Substitutions in a nanobody modelled against a bacterial DUF4160 protein

The target was a bacterial DUF4160 domain-containing protein, possibly a single domain of it.

Target sequence: MSPTVFRDGEFRFFFFSREESRPHIHVSHPDGEAKFWLSPTVELARNIGLSSQRIKEAERLVETRQQEIIDAWNNHFCG

Starting nanobody (VHH): QVQLVESGGGLVQAGGSLRLSCAASGSISDLNRVGWYRQAPGKQRELVAVIKSSGRTHYADSVEGRSTISSDNAKNTVYLQLSSLKPEDTAVYYCNAKDVRSTPDGRIPEYWGQGTQVTVSS

Backbone model:
């Protein structure tokens, strides 16, 4: 099971794999899933099924915790 | 399909200012983000500034405090104001945008302009 970094409402934010060295985070939701790059800025990388409004909500949550998530990424994959 | 056309580049003396424009062929309100990148000869392309559809902005450390990114949705144009220009700001500046929507396979369409040259002389 992929580790959960945090949850907010119906969103689950988690790390999946390190196949791509660029720090990123996945999000799941009942409507679908997405992926965001974390650096140099939070950037939508993929979206399957999430509406523009859901993406905007998820992006804001990732942006709010951006450094926290980057630190968690480094601890999980580099530490 | 969105086309991006940059303008406003040119030769300027150090300490001067320029405003770069990125005109989009479609509505910029349909774009998730619009950003500016630059590439100097022999260097990798690097992010300069981004404005997201939410209005949030981000600046690279090298231009923070000397640049402002803004949008005019009525004109479908994004601006990058650069001030206190230095010779190291010399580069081709590219406009970049990502769509609000994804393709059926989940990819986010991305658009690039052809670039505008900025040259800063001492």
């Amino acid at each position: 099971m992929s580790p959960t970094v945090f949850r907010d409402g119906e969103f689950r934010f988690f790390f999946f794999s390190r196949e791509e060295s660029r720090p990123h985070i996945h999000v799941s939701h009942p409507d679908g899933e997405a992926k965001f790059w974390l650096s140099p800025t939070v950037e939508l990388a993929r979206n399957i099924g999430l509406s523009s409004q859901r993406i905007k909500e998820a992006e804001r949550l990732v942006e709010t915790r951006q450094q926290e998530i980057i630190d968690a990424w480094n601890n999980h994959f580099c530490g | 399909q969105v086309q991006l056309v940059e303008s406003g580049g040119g030769l300027v003396q150090a300490g001067g200012s320029l405003r770069l424009s990125c005109a989009a062929s479609g509505s910029i309100s349909d774009l998730n983000r619009v950003g500016w990148y630059r590439q100097a000869p022999g260097k990798q392309r690097e992010l300069v500034a981004v404005i997201k559809s939410s209005g949030r902005t981000h600046y690279a450390d090298s231009v923070e405090g000397r640049s402002t990114i803004s949008s005019d949705n009525a004109k479908n144009t994004v601006y990058l104001q650069l001030s206190s220009l230095k010779p190291e700001d010399t580069a081709v500046y590219y406009c970049n945008a990502k769509d609000v929507r994804s393709t059926p396979d989940g990819r986010i369409p991305e658009y690039w302009g052809q670039g505008t040259q900025v040259t800063v002389s001492s």

Numbering is sequential along each chain, with no antibody scheme applied. All structures and binding effects here were computed, and confirming them would take experiments.

The starting design lay across a target strand, Leu44 to Ile48, and a nearby helix. From CDR3, Ser102, Asp105 and Gly106 hydrogen-bonded to the strand, and Ile108 packed against it. From CDR2, Lys52 formed salt bridges with the helix's Glu59 and Glu63, and Arg56 with Glu63. Binder Arg33 and Lys98 paired with target Glu43, while Leu47 and His58 rested on target Pro40 and Thr41. Each variant was built on and compared with the reference, the best design up to that point, initially this one.

1. S54T + H58K. In CDR2, Ser54 had no steady contact, and His58 lay against target Thr41. The modelled interaction got much stronger, and this variant became the reference. Thr54 packed against target Glu59, Arg60 and Glu63 and hydrogen-bonded to Glu63, whereas Lys58 only grazed Thr41. Elsewhere, binder Asp30, Asn32 and Val100 gained contacts with target Ser52, Leu44 and Asn47 respectively, and Lys98 lost its packing on Glu43. Threonine's extra methyl plausibly filled space against the helix, though neither substitution was tested alone.

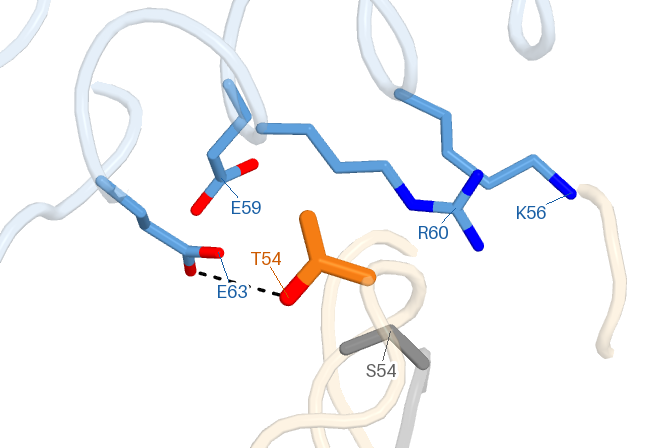
S54T beside target Lys56, Glu59, Arg60 and Glu63, with the old side chain gray, the new one orange and target residues blue. Dashes in these pictures mark polar contacts in a single prediction; some don't hold up in repeat predictions, and the text doesn't count them.

2. D30Y + G106L. Asp30 in CDR1 hydrogen-bonded to target Ser52, and Gly106 in CDR3 skimmed the strand from Ala45 to Ile48. The pair was computed to be strongly unfavorable. Leu106 packed against target Ile48, but Tyr30 merely brushed Ser52, and binder Asp105 lost its backbone hydrogen bond to target Arg46. The added packing apparently did not compensate for disturbed polar contacts.

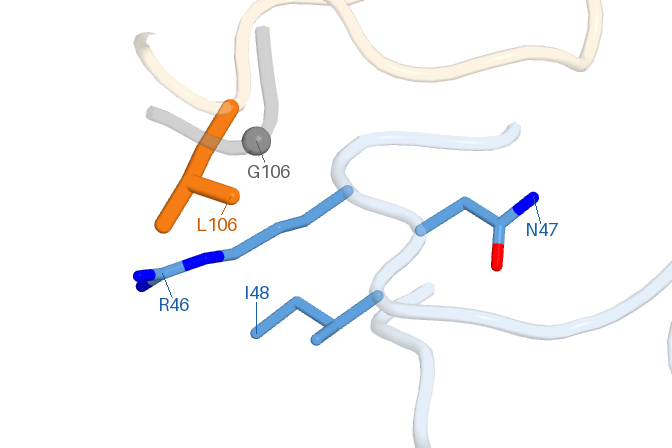
G106L with target Arg46, Asn47 and Ile48.

3. K52N. Lys52 hydrogen-bonded to the backbone of target Val42 and formed salt bridges with Glu59 and Glu63. The variant was a poorer predicted binder. Asn52 still hydrogen-bonded to both glutamates, but the salt bridges and the Val42 bond were gone. A short, neutral amide probably lacked the reach and charge to serve all three partners.

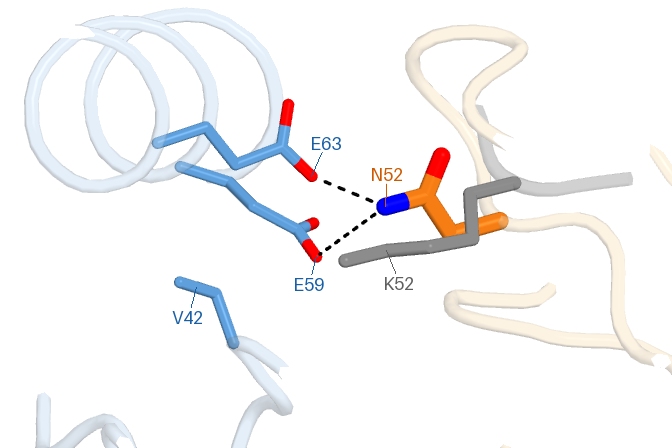
K52N with target Val42, Glu59 and Glu63.

4. S102V. Ser102 in CDR3 hydrogen-bonded to the backbone of target Asn47. The substitution was expected to reduce affinity sharply. Val102 packed against Asn47 without that bond, and binder Asp105 and Ile108 both lost contacts with target Arg46. The serine hydroxyl, which valine lacks, likely helped hold this stretch of CDR3 against the strand.

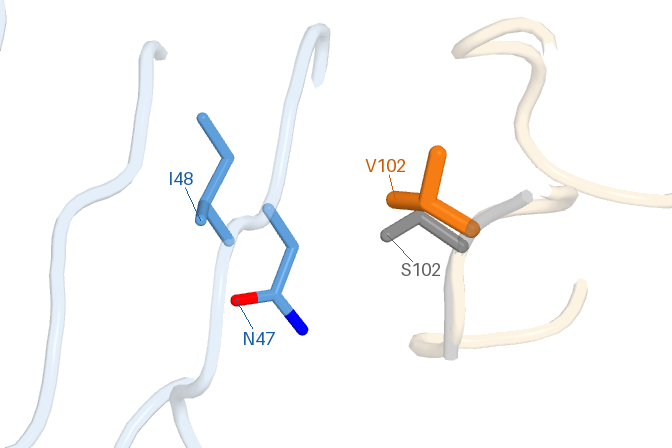
S102V next to target Asn47 and Ile48.

5. K52M + K58A. Lys52 linked target Val42, Glu59 and Glu63, while Lys58 made only glancing contact with Thr41. The modelled interaction got weaker. Met52 packed against target Glu43 instead, and Ala58 against Pro40. Binder Arg33, Arg56 and Val100 picked up contacts, but Asn32 came off target Leu44 and Thr54 lost its packing on Glu59 and Arg60. Methionine approximates lysine's length without its charge, so the missing salt bridges were a plausible cause, although K58A may have contributed.

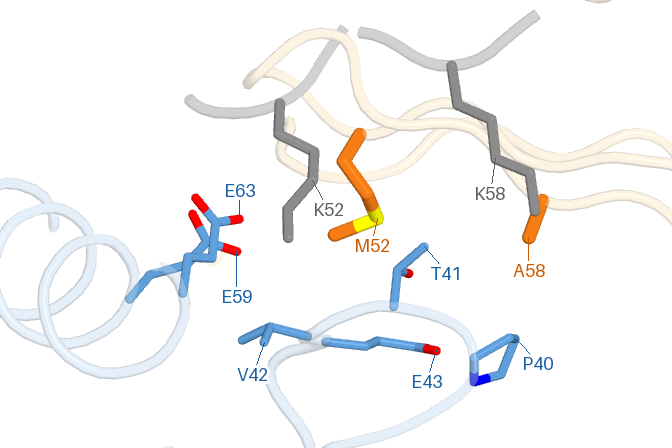
K52M + K58A with target Pro40 to Glu43, Glu59 and Glu63.

6. K52Y. The lysine held between the target's Val42 backbone and two helix glutamates was replaced by tyrosine. This was a far poorer predicted binder. No reliable bound arrangement emerged, so there were no new contacts to read. A bulky, uncharged ring presumably fitted badly where a flexible cation had sat.

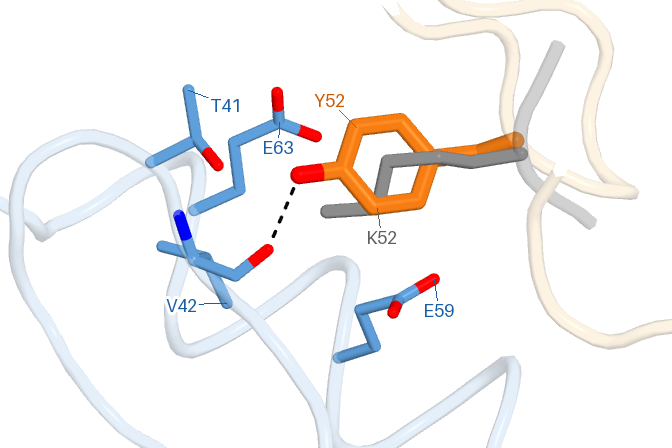
K52Y with target Thr41, Val42, Glu59 and Glu63.

7. K52R + T54G. Both residues engaged target Glu59 and Glu63, Lys52 through salt bridges and Thr54 through packing and a hydrogen bond to Glu63. The combination was computed to be highly unfavorable, and the nanobody's placement became uncertain. Keeping a positive charge was not enough here. Arginine's broader tip may have fitted poorly, or the loss of threonine's side chain may have been responsible.

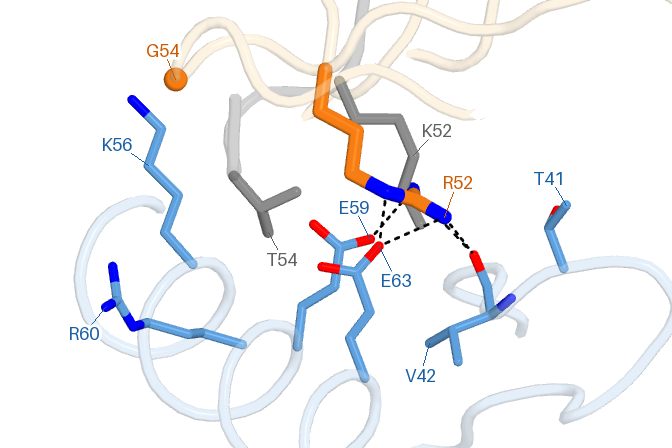
K52R + T54G with target Val42, Lys56, Glu59, Arg60 and Glu63.

8. D99N. Asp99 in CDR3 had only marginal contact with target Leu44. The modelled interaction got much weaker. Asn99 was just as peripheral, so the contacts did not explain the result. The carboxylate may have supported the loop's own shape, but that is conjecture.

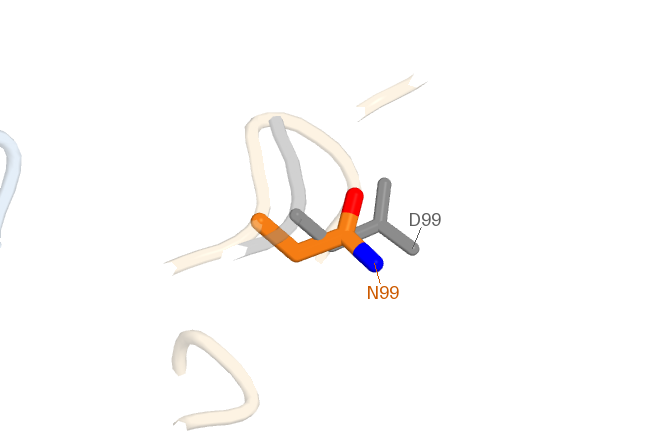
D99N, with no target residue close enough to be drawn.

9. G106D + I108K. Gly106 lay lightly along the target strand, and Ile108 packed against its Leu44 and Arg46. A large reduction in affinity was expected from the pair. The complex could not be modelled with confidence. Aspartate may have crowded the strand, while lysine put a charge near both a hydrophobic leucine and a like-charged arginine.

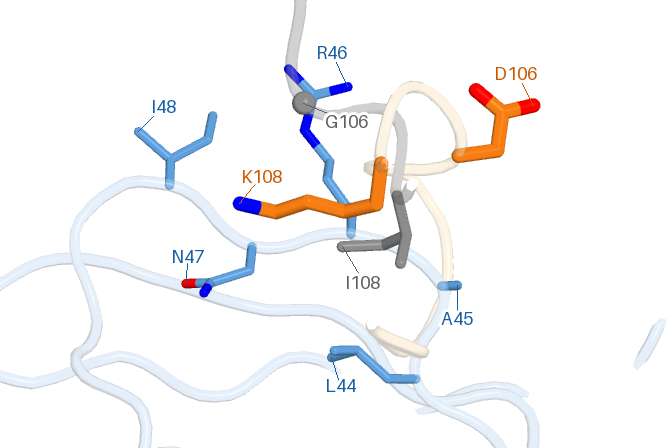
G106D + I108K laid onto the reference's pose, with target Leu44 to Ile48.

10. S53F. Ser53 in CDR2 just reached target Lys56 and Glu59. The result was a poorer predicted binder. Phe53 packed against both, but binder Thr54 lost its packing on Glu59, and Asn32 its packing on target Leu44. The ring seemed to win its contacts by displacing its neighbors.

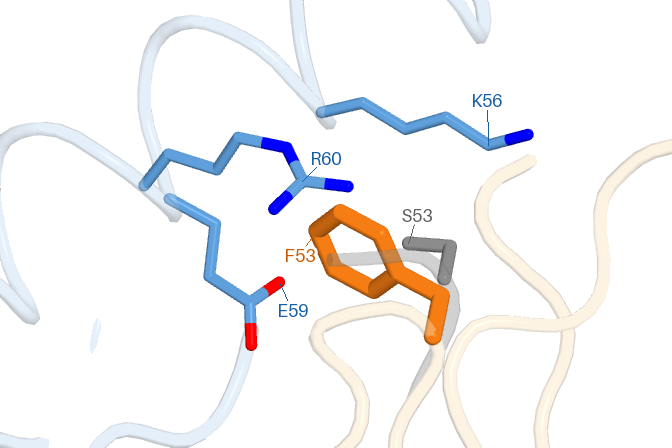
S53F against target Lys56, Glu59 and Arg60.

11. K52H + G106L. Lys52 bound target Val42 and the two glutamates, and Gly106 sat at the edge of the strand. The computed effect was strongly unfavorable, with no dependable placement on the target. Histidine is shorter than lysine and mostly neutral, so it probably could not maintain the salt bridges, and leucine may have disturbed CDR3 as well.

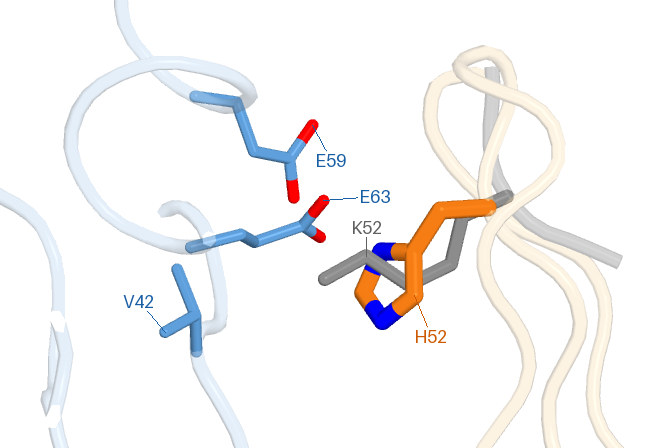
K52H with target Val42, Glu59 and Glu63.

12. R33H + G106V. In the reference, Arg33 of CDR1 had only faint contact with target Glu43, as did Gly106 with the strand. The modelled interaction got far weaker. The binding geometry was too uncertain to assign contacts. Branched valine may have been unable to adopt glycine's backbone conformation, though losing a positive charge near Glu43 could also have mattered.

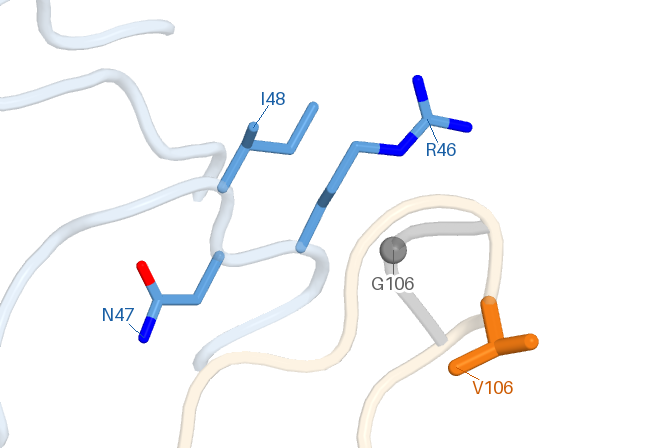
G106V beside target Arg46, Asn47 and Ile48.

13. V100L + G106E. Val100 in CDR3 made a backbone hydrogen bond to target Asn47 and packed against Ser52 and Ile55, while Gly106 grazed the strand. These substitutions were expected to reduce affinity greatly, and they yielded no trustworthy complex. Leucine may have overfilled valine's niche. However, every variant replacing Gly106 had fared badly, always with a second substitution, which suggested a need for glycine without proving it.

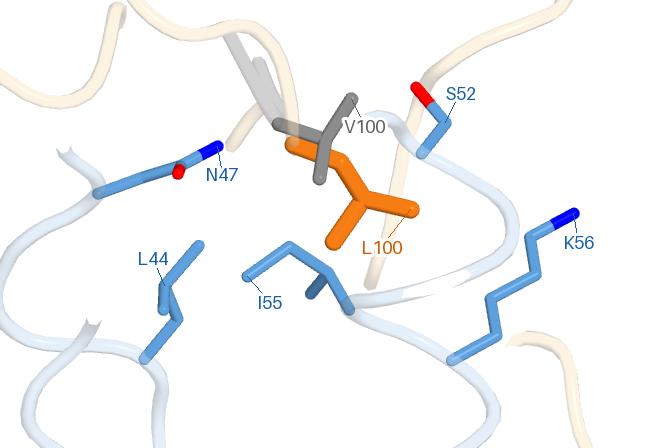
V100L with target Leu44, Asn47, Ser52, Ile55 and Lys56.

14. R56T + I108L. In the reference, Arg56 of CDR2 packed against target Glu63, and Ile108 against Leu44 and Arg46. The variant was a better predicted binder and became the reference. Thr56 hydrogen-bonded to Glu63, Leu108 kept Leu44 but released Arg46, and binder Ser102 gained a hydrogen bond to the backbone of target Gly49. A short hydroxyl side chain may have suited Glu63, or leucine's different branching may have let CDR3 settle; the two effects could not be separated.

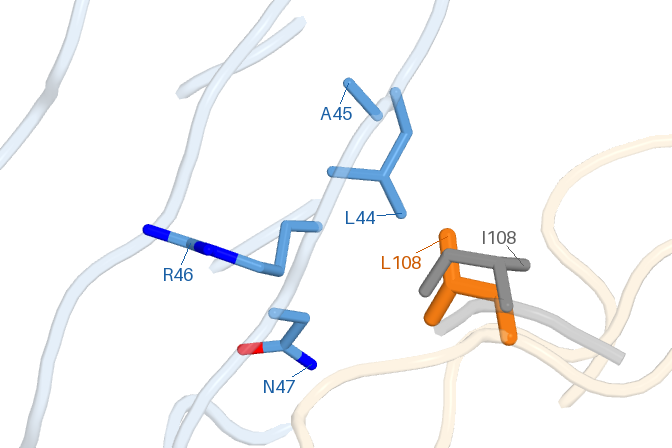
I108L with target Leu44, Ala45, Arg46 and Asn47.

15. N32S + L108I. Asn32 in CDR1 packed against target Leu44 and hydrogen-bonded to Glu59, and Leu108 also rested on Leu44. The change was computed to be unfavorable. Ser32 kept the packing but lost the hydrogen bond, probably being too short. Ile108 regained target Arg46, while the bond from binder Ser102 to Gly49 disappeared. This fitted a preference for leucine at 108, but N32S could equally have explained the decline.

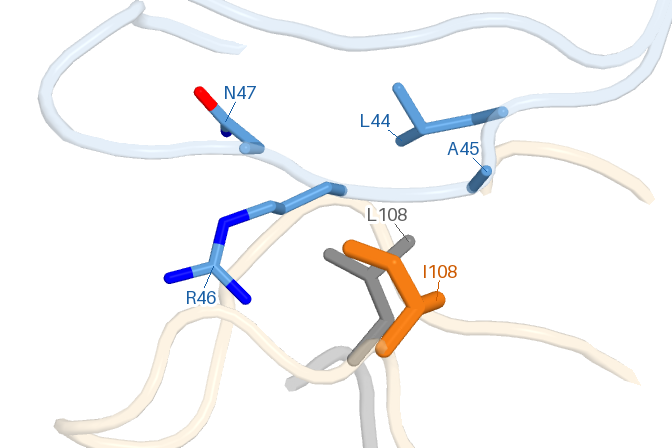
L108I with target Leu44, Ala45, Arg46 and Asn47.

16. R101F. Arg101 in CDR3 had no lasting contact with the target. The substitution was expected to enhance affinity and was carried forward. Phe101 packed against Ser51, in the target loop between strand and helix. Binder Ser102 took over from Gly106 in pairing backbone to backbone with target Asn47 and gave up its Gly49 bond, while Leu108 added packing on Ala45. The ring likely supplied useful contact surface where the flexible arginine had offered little.

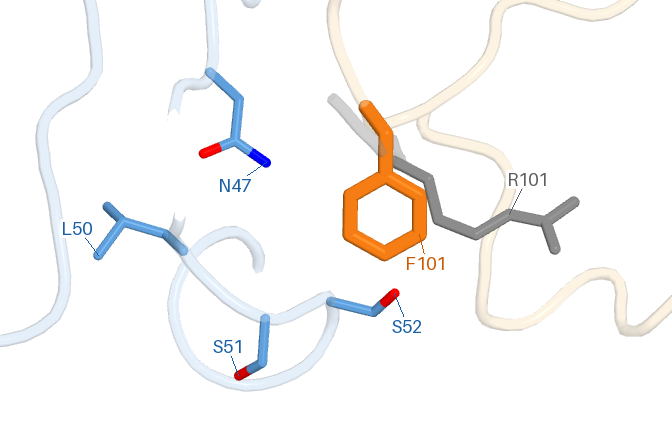
R101F with target Asn47, Leu50, Ser51 and Ser52.

The best design overall was variant 16, carrying S54T + R56T + H58K + R101F + I108L. It was a far better predicted binder than the start, with a confidently modelled interface.

Final sequence: QVQLVESGGGLVQAGGSLRLSCAASGSISDLNRVGWYRQAPGKQRELVAVIKSTGTTKYADSVEGRSTISSDNAKNTVYLQLSSLKPEDTAVYYCNAKDVFSTPDGRLPEYWGQGTQVTVSS

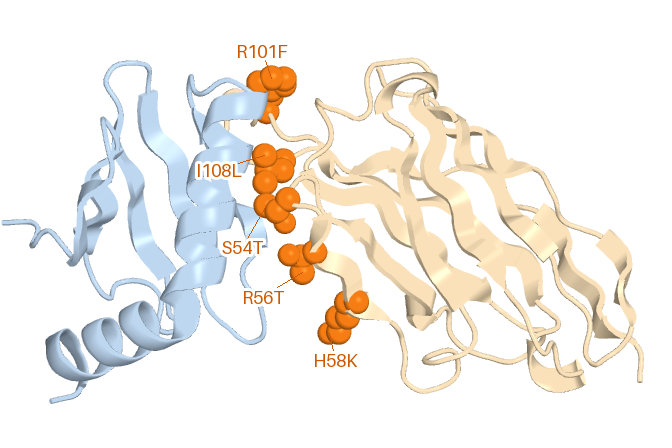
The whole final complex, with the target pale blue, the binder pale orange and side chains that differ from the start as orange spheres.

The predictions favored a binder that held both the target's helix and its strand. At the helix, they favored lysine at binder position 52, reaching target Glu59, Glu63 and the Val42 backbone; no variant replacing it did as well. Around it sat compact polar residues: Thr54 and Thr56 bonding to Glu63, Asn32 to Glu59, and Asp30 to Ser52. These four were only ever changed in pairs with other positions, so their individual value was less certain.

Along the strand, the predictions favored serine at 102 for hydrogen bonding to target Asn47 and an aromatic ring at 101 against Ser51. With less direct evidence, they also favored hydrophobic Val100 against Ser52 and Ile55, and Leu108 against Leu44 and Ala45. They argued against bulk at binder positions 52 and 53, valine at 102, neutralizing Asp99 and, tentatively, any side chain at 106. Added packing tended to accompany weaker predicted binding when it cost existing hydrogen bonds or displaced neighboring contacts.